# A minibinder against an ABC transporter ATPase

The target is the ATPase component of an ABC-type antimicrobial peptide transport system from Eubacteriales, or possibly one domain of it.

Target sequence: MNEKRLTLYRRKHLGYIFQQYNLIPNLNIKENVEIGAYLSDNPLDTDEILKTLGLYEHRHKLPNQLSGGQQQRTAIGRAIIKNPDILLCDEPTGALDYKTSKDILKLISDVNKKFGNTVVMVTHNDAIKNMADRVIKLRDGMIRKNYINENKIAAEDLDW

Starting binder: GKYLVMLVRFDEGDVHASYGYVDSEEEFDRFNEEALRQVAEALRRTESERVFMKLLFAMEVLMFLAEKEGKDELYERVKRAVEEAFERWDRR

This is the structural model for those sequences.
Amino acid sequence: MNEKRLTLYRRKHLGYIFQQYNLIPNLNIKENVEIGAYLSDNPLDTDEILKTLGLYEHRHKLPNQLSGGQQQRTAIGRAIIKNPDILLCDEPTGALDYKTSKDILKLISDVNKKFGNTVVMVTHNDAIKNMADRVIKLRDGMIRKNYINENKIAAEDLDW
Amino acid sequence: GKYLVMLVRFDEGDVHASYGYVDSEEEFDRFNEEALRQVAEALRRTESERVFMKLLFAMEVLMFLAEKEGKDELYERVKRAVEEAFERWDRR
């Protein structure tokens, strides 16, 4: 895929979850999620997304009224509302404690099952490979391993 | 009333947004139109995919703010700037 085609693909089909939540502190949770829809041709329903994320009852709260895990759930909602084919997660638990990290990984797995998107996760946490269908390991920009994981572990059962 | 505006800052090739309130529609237009100019210029220049995606998010925020305050002209200018950025990127 050349660079031009990759950019078009990102416009329409890629949801992006950053390590830092990057939520707008002046807007409530529902508004923060809705922002992700503005460049989408066929966005998902905001209230359905909020219910899936366990955030519906908190939808009018500001980000500073939420835990770090709830803020990351909001950022995930913002990424999936655009109805992406691919959800790219860049260190999605890098700012979270252990228990909350497992909750977020479980959420990402549940989103994957519910919406059928492909999840690509970039992480330094080696344990996360155990929940993935395919593991690709890079070193100095080169592929060192690329294999199918035949012994997947559920996100809630990961240990590190 | 109070009007929410976006301020952008560029640091070592990265972009950071912050938000504040202003008291008039004239200030709303001034600050958010300046943010649009800065973000659009950065979209044309950046070679970083990560920064490009952050700038697109900033554009989504500007579209939200424009829609919320009924600023149809600002909304369409943001949308056009995004379209131009994608067209330019596709020609690279």

The site combines the target's hydrophobic I24, L27, I35, Y38 and L39 with polar neighbours such as N26, E31 and R78. The binder rests its second helix here, flanked by its first two strands and third helix. All structures and affinity judgements are computed, and none has been tested by experiment. Each mutant is built on and compared with the reference, the best design so far.

## 1. Y19N and D90E

Binder Y19, on strand 2, contacts target I24, while binder D90, on helix 3, meets target K4 and L8. Together the mutations are expected to reduce affinity greatly and are discarded. N19 still reaches I24, but E90 only grazes its partners. Asparagine may cover I24 less well than an aromatic ring, although either mutation could be responsible.

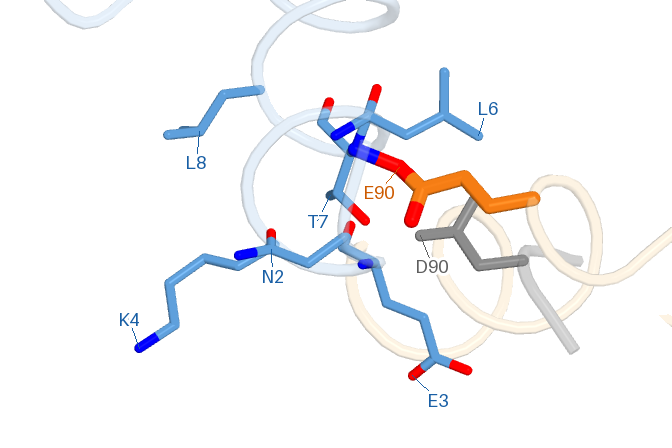
Binder D90E near target K4 and L8, with the old side chain gray, the new one orange and target residues blue. These views use one predicted model apiece and draw its polar contacts as dashes; the description keeps to bonds found in a majority of the models.

## 2. L4H

On strand 1, binder L4 lies against target loop residues N26 and L27. A steep reduction in affinity is expected with histidine, so leucine stays. The mutant cannot be placed reliably on the target. A polar ring probably fits poorly where an aliphatic side chain sat.

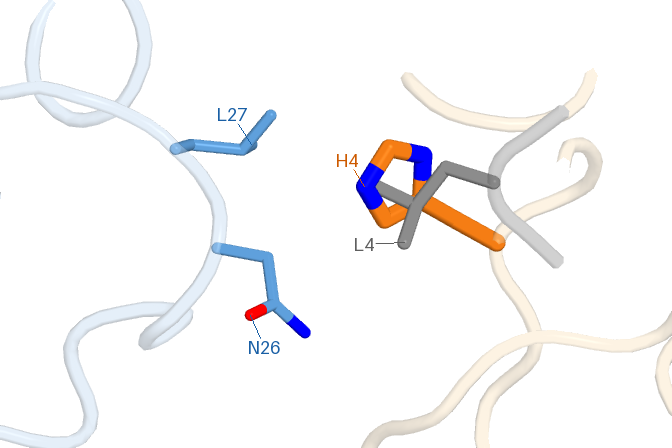
Binder L4H beside target N26 and L27.

## 3. E49L

Binder E49, on helix 2, has no lasting contact with the target. Leucine is expected to enhance affinity, and the mutant becomes the reference. L49 brushes target L14 and L88, while binder R50, M53 and F57 gain contacts with target Y16, F18 and I24, respectively. Removing a charge beside hydrophobic strand residues may let the whole helix settle closer.

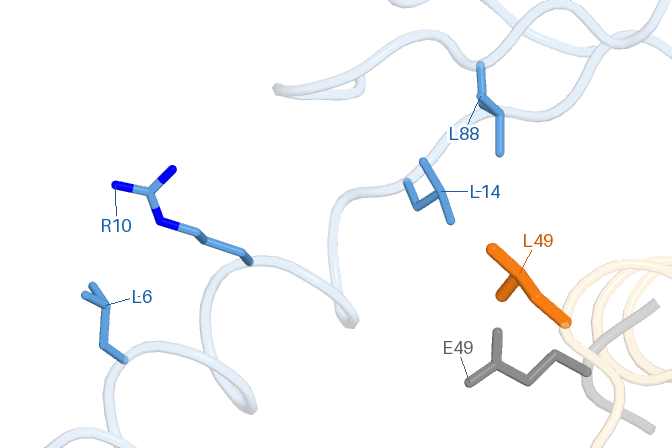
Binder E49L near target R10, L14 and L88.

## 4. V82A and W89A

In helix 3, binder V82 touches target L39, and W89 lies against target R11, with a backbone hydrogen bond to it. The pair is expected to enhance affinity and is carried forward. Both alanines keep their partners, though the hydrogen bond disappears, and binder F86 now reaches L39. Smaller side chains may seat the helix better, but their separate contributions are unknown.

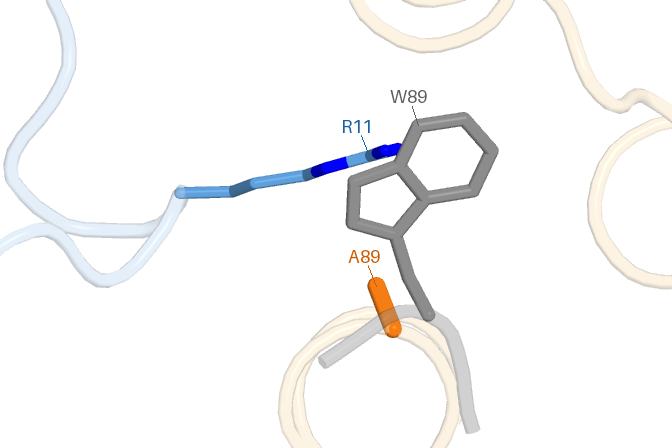
Binder W89A beside target R11.

## 5. L4I and E60S

Binder L4 contacts target N26 and L27. Binder E60, on helix 2, lies against target I35, G36, Y38 and L39 and forms a salt bridge with K82. These mutations are expected to reduce affinity, and the reference stands.

I4 retains only N26, and S60 only I35. Binder Y19 and F57 lose target P25 and N22, respectively. The lost packing probably outweighs a new hydrogen bond from binder Y21 to target N26 and a salt bridge from binder D90 to target R10.

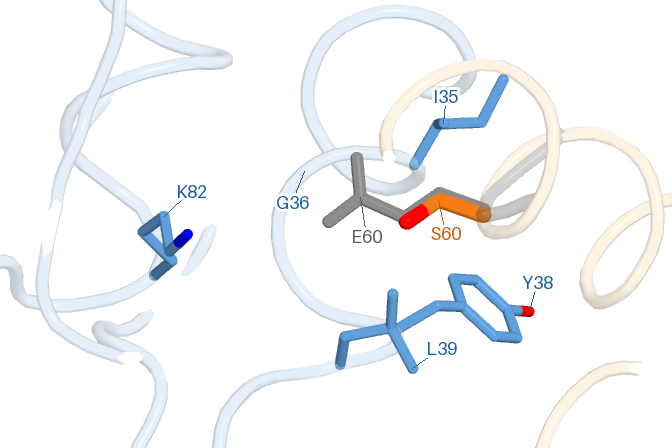
Binder E60S with target I35, G36, Y38, L39 and K82.

## 6. V61Y and Y75V

Binder V61, on helix 2, sits against target I24 and I35, while Y75, on helix 3, touches target Y38. Expected affinity falls sharply, and neither mutation is kept. Y61 retains its partners, but V75 loses Y38. Binder L4, F57 and E60 also lose target L27, N22 and Y38, respectively. Crowding at 61, loss of the ring at 75, or both may be the cause.

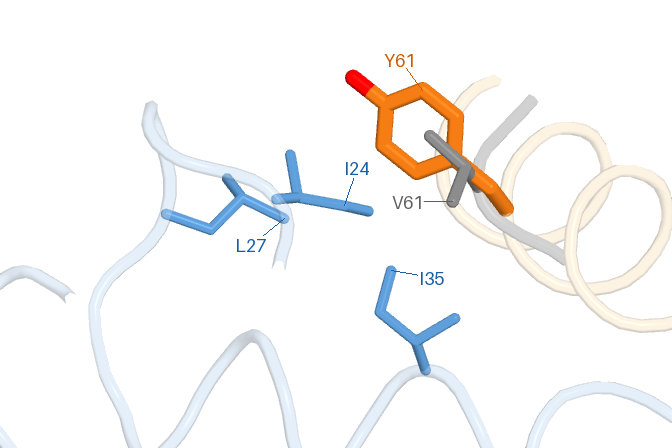
Binder V61Y near target I24, L27 and I35.

## 7. F64P

From helix 2, binder F64 spans target L27, E31, I35 and Y38. Proline is expected to reduce affinity severely and is rejected. No dependable binding arrangement emerges. Proline removes both the aromatic ring and a backbone hydrogen-bond donor, so it probably damages the packing and the helix together.

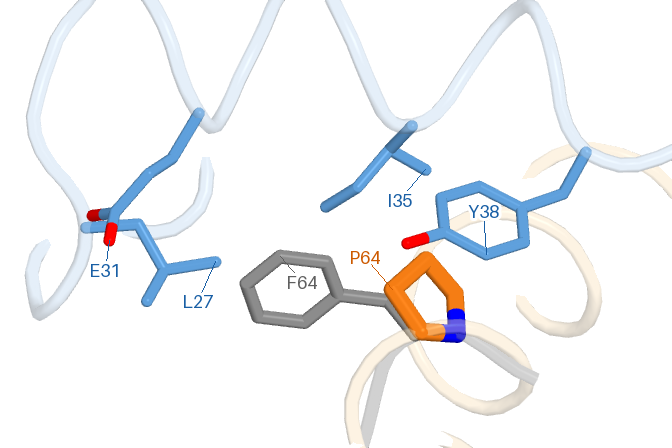
Binder F64P overlaid on the reference's pose, with target L27, E31, I35 and Y38.

## 8. K54E and E67Y

Along helix 2, binder K54 contacts target F18, and E67 rests against target Y38 and hydrogen-bonds to it. Reduced affinity is expected, so the pair is dropped. Both new residues keep their partners, but the hydrogen bond goes, and binder Y19 and F86 lose target P25 and L39, respectively. The missing bond may matter, as may the charge reversal at 54.

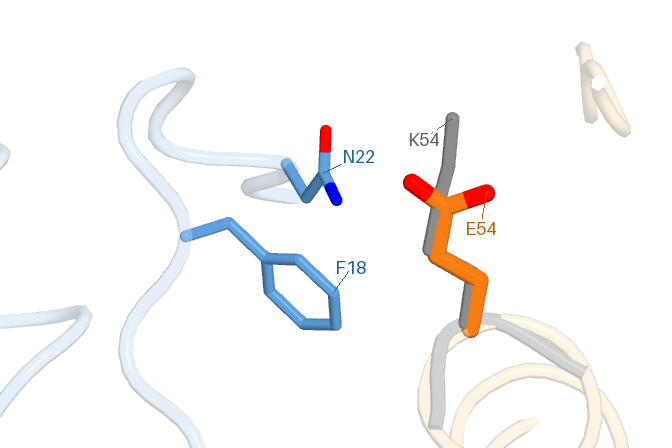
Binder K54E near target F18 and N22.

## 9. L56I and F57L

Also on helix 2, binder L56 grazes target L39, while F57 contacts target N22, I24, I35 and R78. The mutations are expected to enhance affinity, and both enter the reference.

I56 still grazes L39, and L57 keeps only R78. Binder L49 gains target Y16, and binder D90 hydrogen-bonds to the backbone of target R11. Meanwhile, binder E60 loses target G36 and its salt bridge to K82, and binder F86 loses L39. The binder may shift favorably toward Y16 and R11, but the contacts alone do not explain the gain.

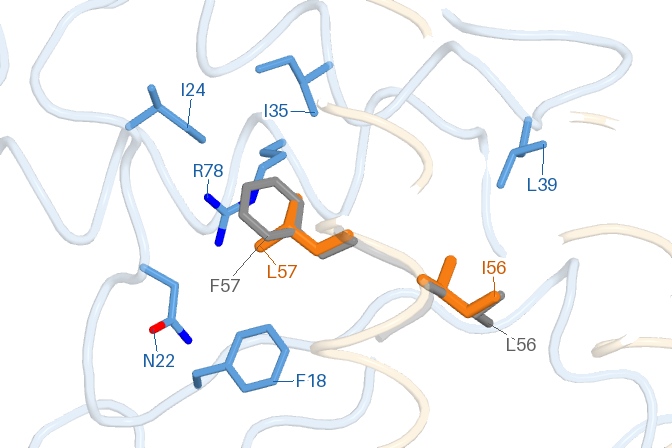
Binder F57L and L56I with target N22, I24, I35, L39 and R78.

## 10. V61T

Binder V61 contacts target I24 and I35. Threonine leaves expected affinity about the same, and valine is retained. T61 touches the same residues, probably because its small, branched shape resembles valine despite the hydroxyl.

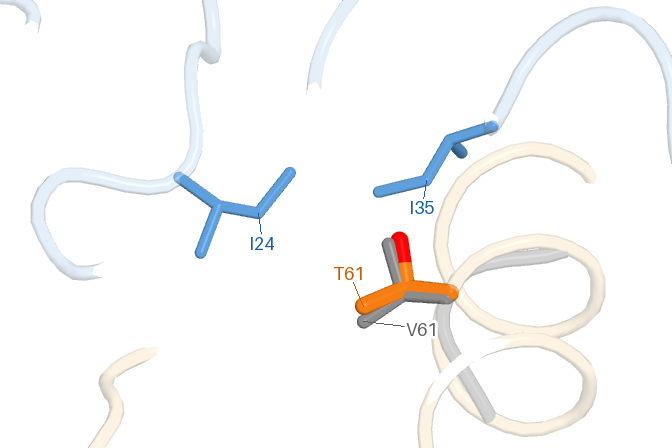
Binder V61T beside target I24 and I35.

## 11. L57Y

Binder L57 lies against target R78. Little change in affinity is expected from tyrosine, and the reference holds. Y57 only skims target I35 and R78, while binder E60 regains target G36. Tolerance of this ring suggests that small size is not required at 57.

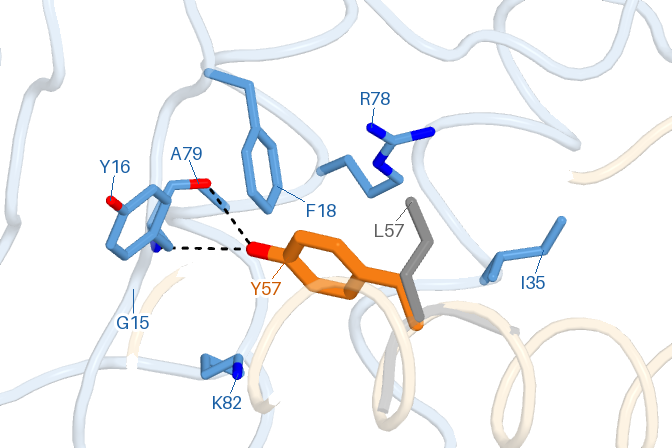
Binder L57Y among target Y16, F18, I35, R78 and K82.

## 12. L57M

Here methionine replaces binder L57, the neighbour of target R78. Affinity is expected to stay level, so leucine remains. M57 keeps R78 and adds target N22, and binder E60 again reaches target G36. The position seems to accept varied, largely nonpolar side chains without rewarding extra contact.

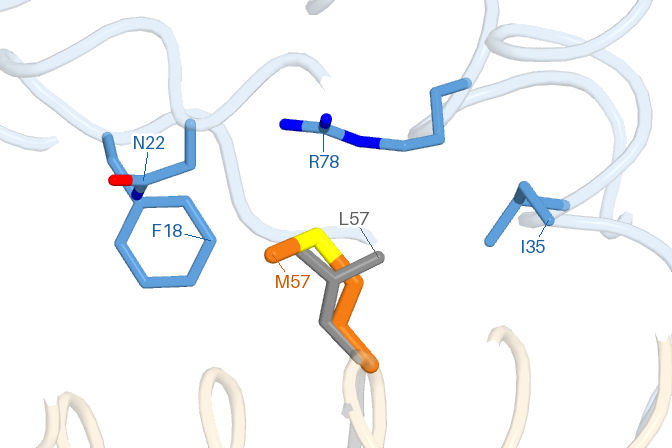
Binder L57M with target F18, N22, I35 and R78.

## 13. L49M

Binder L49 now touches target R11, L14 and Y16. The mutation is expected to be roughly neutral for affinity and is not adopted. M49 keeps R11 and L14 but loses Y16, suggesting that hydrophobic character matters more here than exact shape.

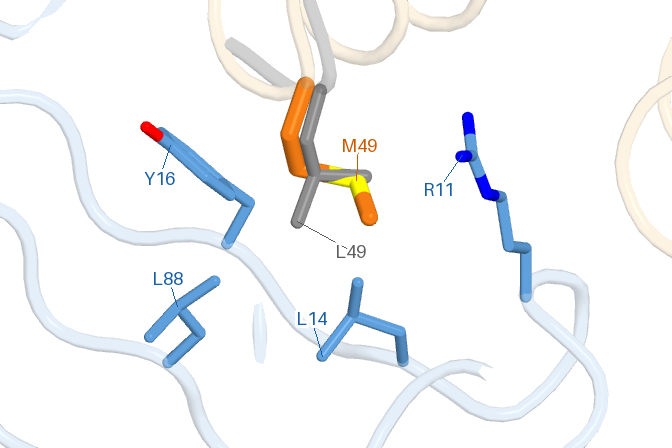
Binder L49M near target R11, L14, Y16 and L88.

## 14. L4A and Y19E

On the binder's strands, L4 now contacts target N26, and Y19 covers target I24 and P25. This pair is expected to reduce affinity greatly and is set aside. A4 loses its hold on the target, while E19 turns to N26 and hydrogen-bonds to it. Binder Y21 loses N26, and binder F64 loses target E31. The new polar bond apparently cannot replace the packing along this loop, though the mutations' effects cannot be separated.

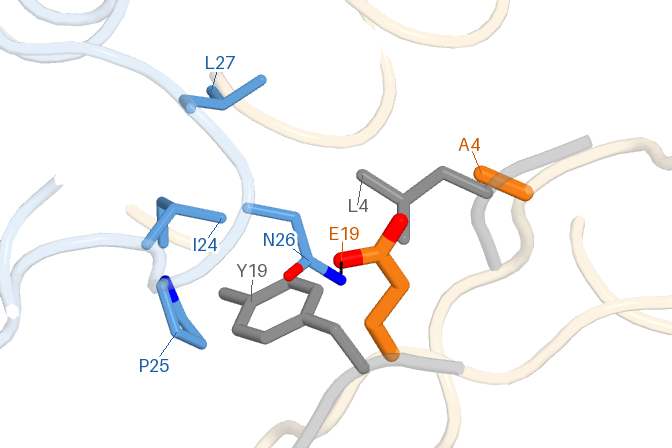
Binder Y19E and L4A with target I24, P25, N26 and L27.

## 15. L7N and A42G

Neither binder L7, on strand 1, nor A42, on helix 1, touches the target consistently. Expected affinity is essentially unchanged, and the reference stays. The new residues also remain off the interface. Binder R50 gains a salt bridge with target D90, and binder E60 contacts target G36, presumably through small indirect adjustments.

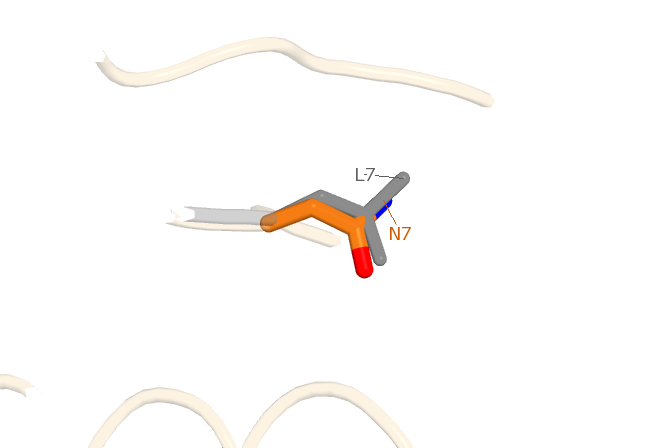
Binder L7N, with no target residue near enough to show.

## What the target asks of a binder

The best design is mutant 9, which carries E49L, L56I, F57L, V82A and W89A. Its interface is modelled with confidence, and its mutations together are expected to enhance affinity greatly over the start.

Final binder: GKYLVMLVRFDEGDVHASYGYVDSEEEFDRFNEEALRQVAEALRRTESLRVFMKLILAMEVLMFLAEKEGKDELYERVKRAAEEAFERADRR

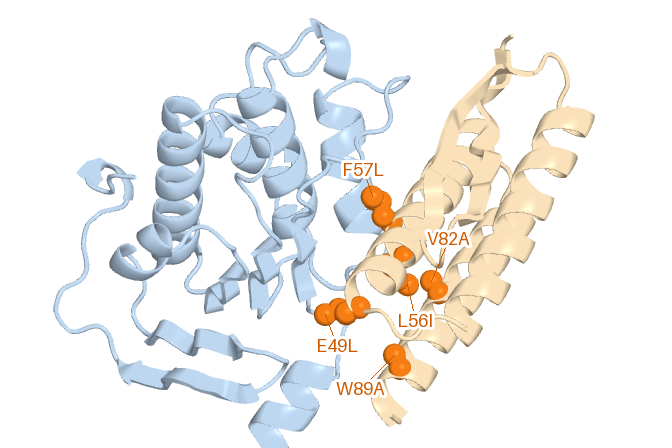
The final complex, with the target pale blue, the binder pale orange and side chains that differ from the start as orange spheres.

The predictions favor an intact, largely hydrophobic face on helix 2. Binder F64 supplies a ring against target L27, I35 and Y38, and a small branched residue at 61 suits target I24 and I35. Binder position 49 takes leucine or methionine near target L14, while 57 accepts leucine, methionine or tyrosine. Binder E60, E67 and Y75 border target Y38 and seem worth retaining, although the evidence comes from paired mutations.

On the flanks, the predictions favor binder L4 and Y19 against the target loop from I24 to N26, and alanines at 82 and 89, tested only together, facing target L39 and R11. They disfavor proline at 64, histidine at 4 and glutamate at 49. Paired mutants also caution against a bulky residue at 61 and against trading the ring at 19 for a smaller polar side chain.